# Designing a minibinder against a Paenibacillus barstar domain protein

The target is a barstar (barnase inhibitor) domain-containing protein from Paenibacillus, and the sequence used here may be just one domain of it.

Target sequence: MLSNIKELFGDLDFFSKQVAEADLSTIMFEKYDFSKGYMAIDTIFTKCDQFLNLKEAFAAIFCKELHDMHEWDISTQHSPDDLQWIKAIKEIWIPENYLKFEGIQLEFVDVNNFIKKVEYDLESLNVTKTAANNFFMKITENPEVIRLKKGHVYDKFFCQNNDYYFIYEWGIYA

The site combines a largely helical stretch from D68 to P80, strand residues including S35, A40, D42, K149, Y154 and E169, and loop residues including E102, G151 to V153, Y173 and A174. All structures and binding effects described here are computed predictions, not experimental findings.

The starting binder has 70 residues and three helices, and cannot be placed reliably on the target. Each candidate is made from, and compared with, the best design so far.

Starting sequence: MKLSELLEVIREIREELSEALRNGASDRDLRRIADDIISRHAGDADDDDIAQIKRAVYKMVFYLRKELRR

In silico complex, binder last:
Amino acid sequence: MLSNIKELFGDLDFFSKQVAEADLSTIMFEKYDFSKGYMAIDTIFTKCDQFLNLKEAFAAIFCKELHDMHEWDISTQHSPDDLQWIKAIKEIWIPENYLKFEGIQLEFVDVNNFIKKVEYDLESLNVTKTAANNFFMKITENPEVIRLKKGHVYDKFFCQNNDYYFIYEWGIYA
Amino acid sequence: MKLSELLEVIREIREELSEALRNGASDRDLRRIADDIISRHAGDADDDDIAQIKRAVYKMVFYLRKELRR
């Protein structure tokens, strides 16, 4: 898992092409999002069996995340069309979200520490066990965990278990 | 900058963007407001701080609009 993600960030031409070629209309995603005050948890799940390999799955999740958020960013900088979208991915979003400043962390995370963080984050948002049960069962089913980025006000992970690839992001912004 | 200072900047941005959204601000207005706030704090901020503020701002508009649609 880790070496494949490092290869993507080491080859932006390839990575941006993979993101641009993802066909979100044919890919099923599940989202579990929680927020309270200025704090939020964002997650995107996708089943492993939809992809030939991890690189395709990671690009598809990244594309999904950008599409869900780009409503604001695209409308202020670019017209949403294929050519401007591909250019924005390669020249703006991959660099600004993953490469500039603190950069990519790309390190394995101890599963027990990840689970403790998830429990702490849910508790901080007053999310009940019932509301979080399906989410918690999916996220804790023997995952391999990589931290993508960590700052003072966010922490972002890419994870894989037997059934799912998923992103877990915690942040102070809502 | 210190974490407490960073959190205050993010809270200030959220309050201004929230007020702008309640007043019907366009996406262009929101970008201008966000850029103005980031610019005001650039003198005290290093590149890491600016990046963290920008990430928070990009997510704020999404969550604030979701809150207003409730």

## Q52D

Q52D replaces an amide with a shorter, acidic side chain in binder helix 3. Without a reliable starting pose, Q52 has no contacts to describe. Predicted affinity increases, and the mutation is kept. D52 lies against target G151, H152 and V153 and hydrogen-bonds to the H152 backbone. A carboxylate is a good acceptor for backbone NH groups, which may help anchor the helix on this loop.

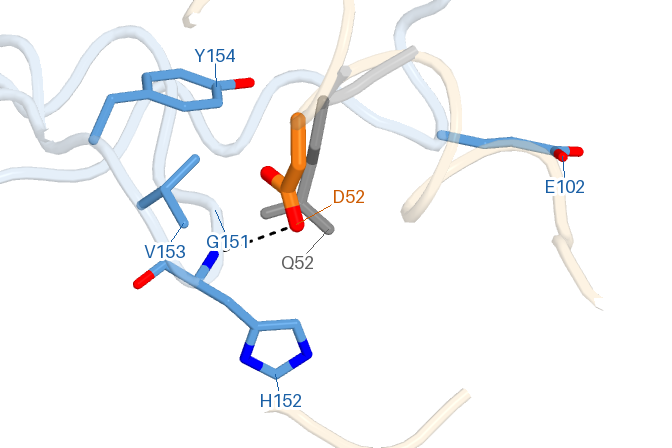
Q52D near target E102 and G151 to Y154, with the old side chain gray, the new one orange and target residues blue. Here and below, any dashes link polar atoms that lie close in one sampled model; a bond that most other predictions lack is treated as absent in the text.

## I10A

I10A trims a helix 1 isoleucine that rests on target V153, Y173 and A174. Computed binding goes down sharply, so I10 stays. The candidate has no dependable pose, probably because a methyl group cannot fill the hydrophobic space between these target loops.

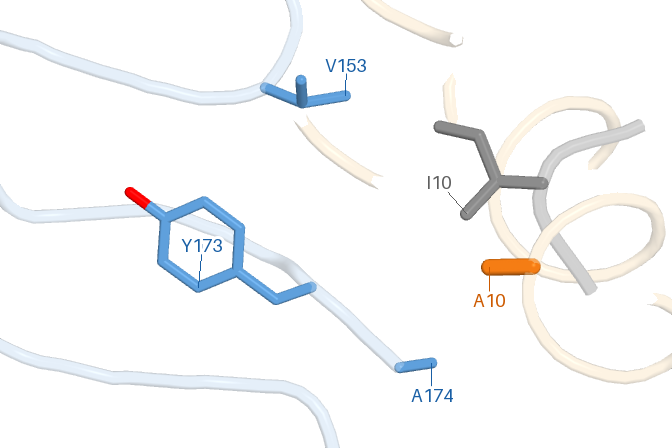
I10A with target V153, Y173 and A174.

## F62L

In helix 3, F62 contacts target M69, and F62L exchanges its ring for a smaller aliphatic group. This candidate is predicted to bind worse and is dropped. Its placement becomes uncertain. Methionine packs well against aromatic rings, so hydrophobicity alone may not be enough here.

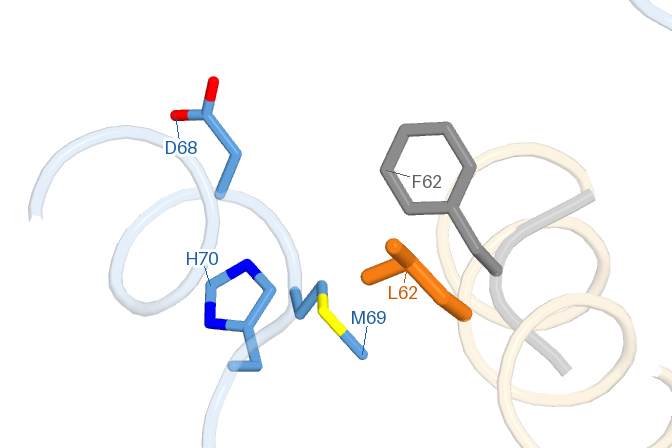
F62L with target D68, M69 and H70.

## R14Y

R14Y puts an aromatic residue in place of a helix 1 arginine that touches target A174. The modelled interface improves, and Y14 is carried forward. It keeps the A174 contact and also reaches target Y38 and Y173. The ring likely suits this aromatic patch better than a flexible, charged chain does.

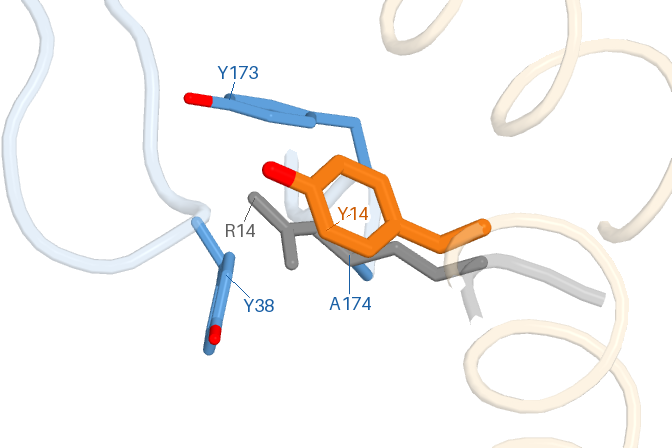
R14Y with target Y38, Y173 and A174.

## F62E

F62E replaces the ring lying on target M69 with a carboxylate. Predicted binding is much weaker, and F62 is retained. Again, no reliable pose emerges. Glutamate gives up aromatic packing, as leucine does, and may also be repelled by nearby target D68.

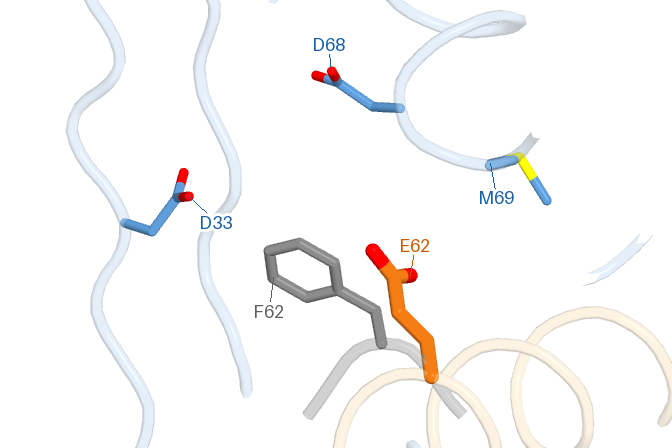
F62E with target D33, D68 and M69.

## Y58T

Y58T shrinks a helix 3 tyrosine that spans target H70, W72 and D73. Computed binding goes up, making this the best design so far. T58 retains only H70, and binder R11 and Y14 leave target Y38. However, binder L6 reaches target V153, the D27 backbone hydrogen-bonds to target W72, and R31 hydrogen-bonds to target T76. Removing the bulky ring may let helix 2 settle against the target.

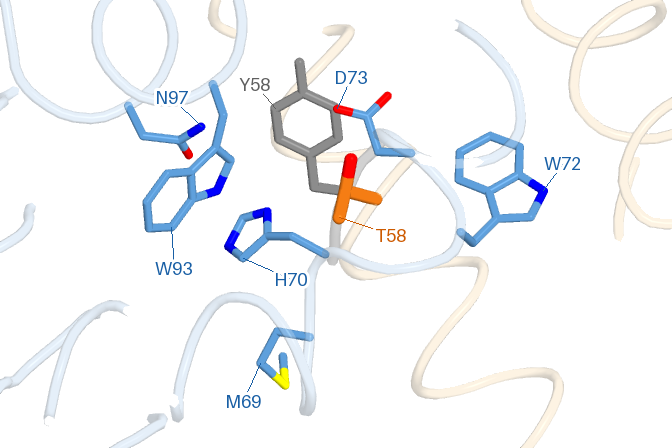
Y58T with target M69, H70, W72, D73, W93 and N97.

## R28L

R28, in helix 2, only grazes target S75 and T76; R28L makes it hydrophobic. Predicted affinity is essentially unchanged, and the mutation is not adopted. L28 does pack against T76, but this peripheral contact seems to add little.

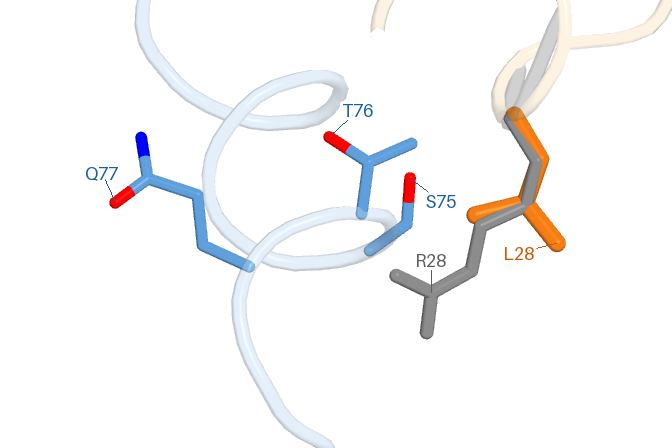
R28L with target S75, T76 and Q77.

## R11W

R11W places a large indole in helix 1, where arginine brushes target A174. The candidate is predicted to bind about as well, so R11 remains. W11 contacts target Y38 and A174, while binder Y14 regains Y38 and T58 reaches D73. Meanwhile, binder L6, L7 and I10 lose target V153, I172 and Y173, respectively. The gains and losses plausibly cancel.

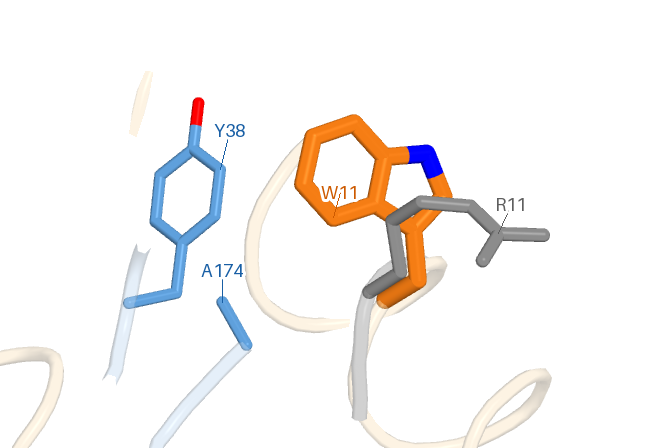
R11W with target Y38 and A174.

## D52E

Binder D52 now touches target G151 and V153 and hydrogen-bonds to both the backbone and side chain of H152. D52E lengthens it by a methylene. Computed binding holds roughly steady, and aspartate stays. E52 preserves these interactions and adds a hydrogen bond to the V153 backbone, while binder Y63 loses its packing against target D42. The loop appears to accept either acid.

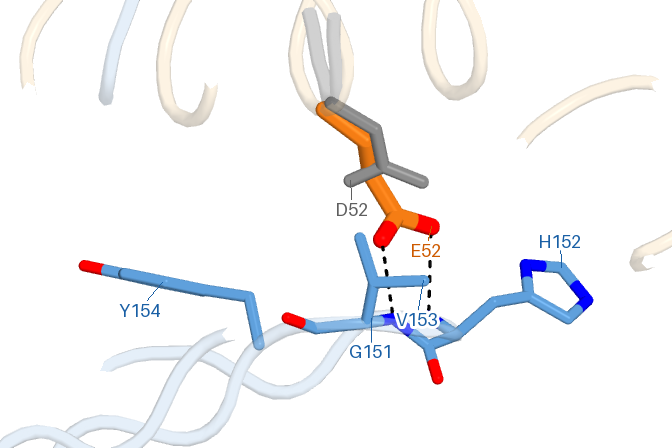
D52E with target G151, H152, V153 and Y154.

## M60L

M60L introduces a branched side chain in helix 3, where methionine meets target Y173. The modelled interface deteriorates badly, and the candidate is set aside. L60 still touches Y173, but binder I10 and Y14 both lose that residue, and Y63 loses target S35. Y14 picks up Y38. Leucine's branching may crowd a space that flexible methionine can adapt to.

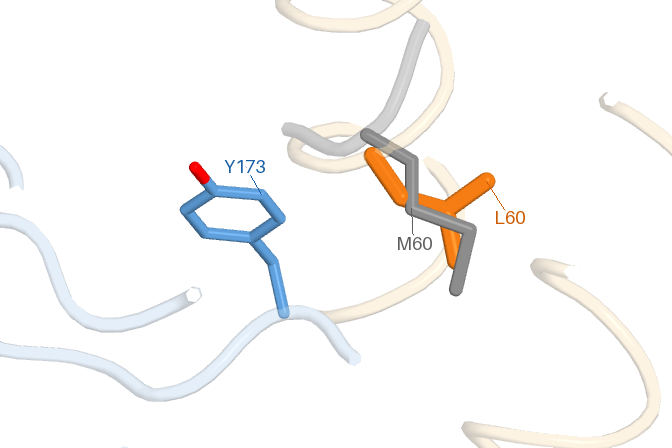
M60L with target Y173.

## D52H/K54R

D52H/K54R changes two helix 3 residues: the aspartate hydrogen-bonded to target H152 and a lysine with no persistent target contact. Predicted affinity decreases greatly, and neither mutation is kept. H52 lies against target Y154 without the loop hydrogen bonds, while R54 makes no lasting contact. Binder I10 loses target V153, Y173 and A174, despite new contacts at Y38 and D73 elsewhere. Losing the carboxylate is a plausible cause, but the mutations are not tested separately.

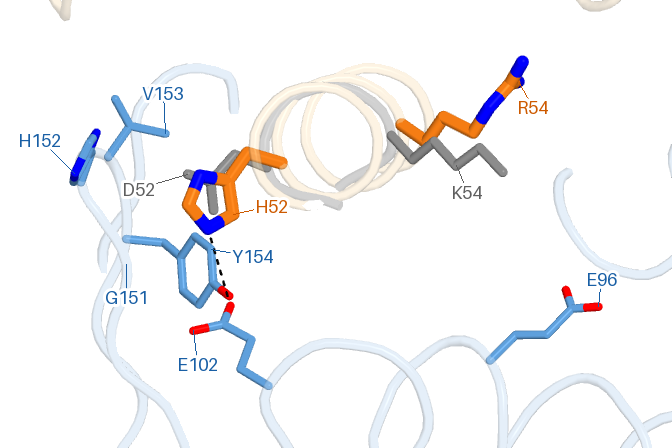
D52H/K54R with target E96, E102 and G151 to Y154.

## V61W

V61W greatly enlarges a helix 3 valine that sits against target W72. This candidate is predicted to bind far worse and is discarded. W61 still meets W72, but binder D27 loses its backbone hydrogen bond there and L30 loses its packing. Binder I10 also leaves Y173, while Y14 gains Y38. The indole probably pushes helix 2 away from W72.

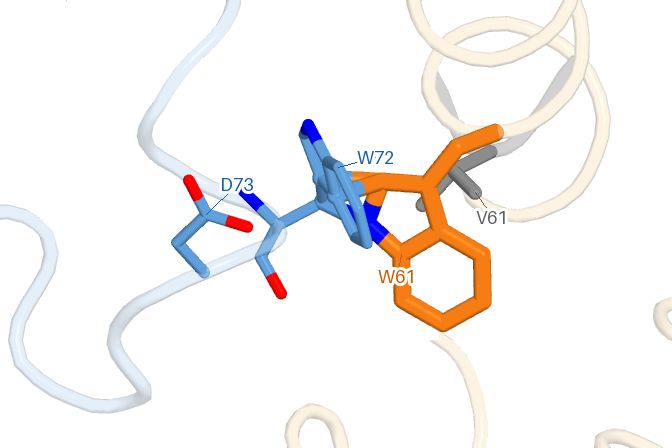
V61W with target W72 and D73.

## V61Y

V61Y offers target W72 a phenol ring in place of the same valine. Computed binding goes down steeply, so V61 stays. Y61 touches W72, yet the D27 backbone hydrogen bond disappears, as do binder R31's contacts with target T76 and Q77. Both aromatic replacements disturb helix 2, suggesting that space here is tight.

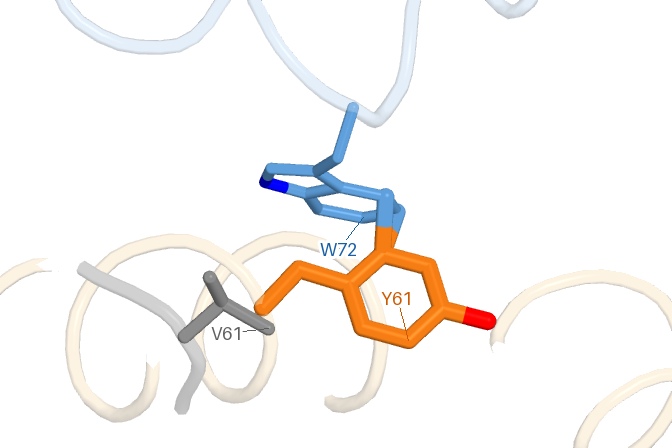
V61Y with target W72.

## D27P

In helix 2, D27 packs against target W72 and hydrogen-bonds to it through the binder backbone. D27P ties that backbone into a ring. Predicted binding is weaker, and D27 is retained. P27 only skims target W72, S75 and T76. Binder L30 loses W72 and R31 loses its T76 hydrogen bond, although K59 reaches target G171 and F62 reaches D68. Proline's rigidity and missing NH may disrupt the local hydrogen bonding.

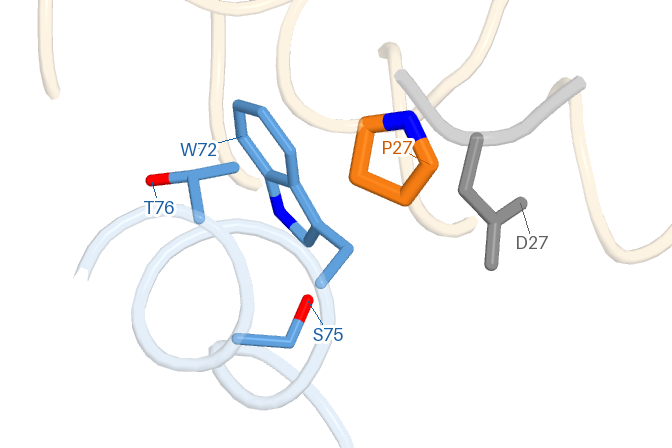
D27P with target W72, S75 and T76.

## D48I/M60A

D48I/M60A alters two helix 3 positions: D48 has no lasting target contact, and M60 rests on target Y173. The modelled interface improves, and both mutations are carried forward. I48 packs against target E102, G151 and H152, while A60 only just reaches Y173. Binder A56 gains Y173, T58 gains D73, and D52 trades its hydrogen bond with the H152 side chain for one with the V153 backbone. Binder I10 loses V153, and R31 loses Q77. New packing at 48, removal of a charge near E102 and extra room at 60 could all contribute; neither mutation can be credited alone.

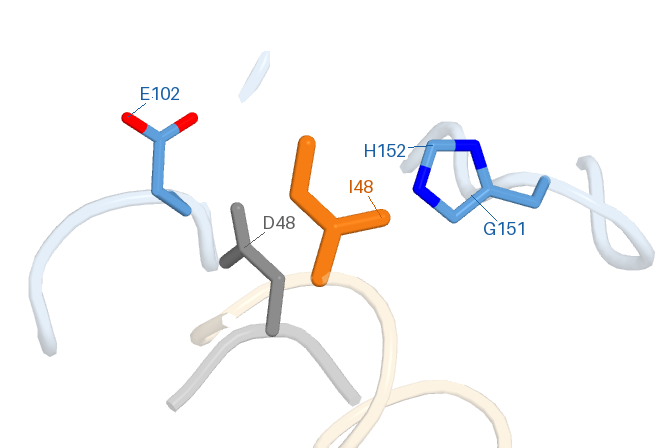
D48I with target E102, G151 and H152.

## A60L

A60L enlarges the binder alanine that lightly touches target Y173. Predicted affinity decreases markedly, and A60 stays. L60 contacts target Y173 and A174, but binder Y14 loses Y173 and Y63 loses S35. The same losses follow M60L, supporting the inference that leucine displaces its neighbours.

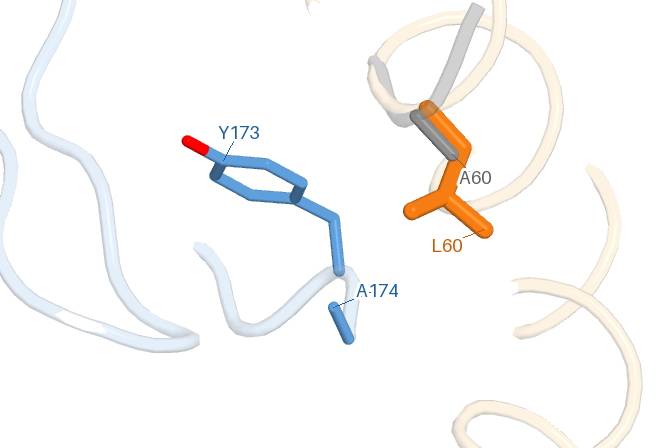
A60L with target Y173 and A174.

## The resulting design

The best design overall carries R14Y/D48I/Q52D/Y58T/M60A. It has a confidently modelled interface and is predicted to bind far better than the start.

Final sequence: MKLSELLEVIREIYEELSEALRNGASDRDLRRIADDIISRHAGDADDIDIADIKRAVTKAVFYLRKELRR

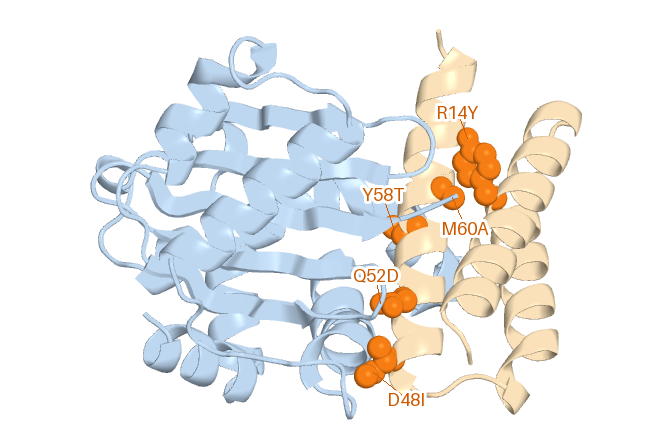
The whole final complex, with the target pale blue, the binder pale orange and side chains that differ from the start as orange spheres.

## What this target wants from a binder

Around target Y173 and A174, the predictions favor a substantial hydrophobic residue at binder position 10 and tyrosine at 14. At the G151 to V153 loop, they favor an acid at binder position 52, either aspartate or glutamate, that can hydrogen-bond to the backbone. Isoleucine at 48 is favored together with alanine at 60.

Along the target's helical stretch, the predictions favor phenylalanine at binder position 62 against M69, and compact residues at 58 and 61. These appear to leave room for binder D27, L30 and R31 to gather around W72. In the final model, binder R31 also forms a salt bridge with target D73, K59 forms salt bridges with D42 and E169, and Y63 hydrogen-bonds to D42, though these binder positions are untested.

The predictions argue against alanine at 10, proline at 27, leucine at 60, large aromatics at 61, leucine or glutamate at 62, and the D52H/K54R pair. Added hydrophobic contact at 11 or 28 brings no clear computed gain. Overall, they favor side chains that fit their own space while leaving their neighbours' contacts intact.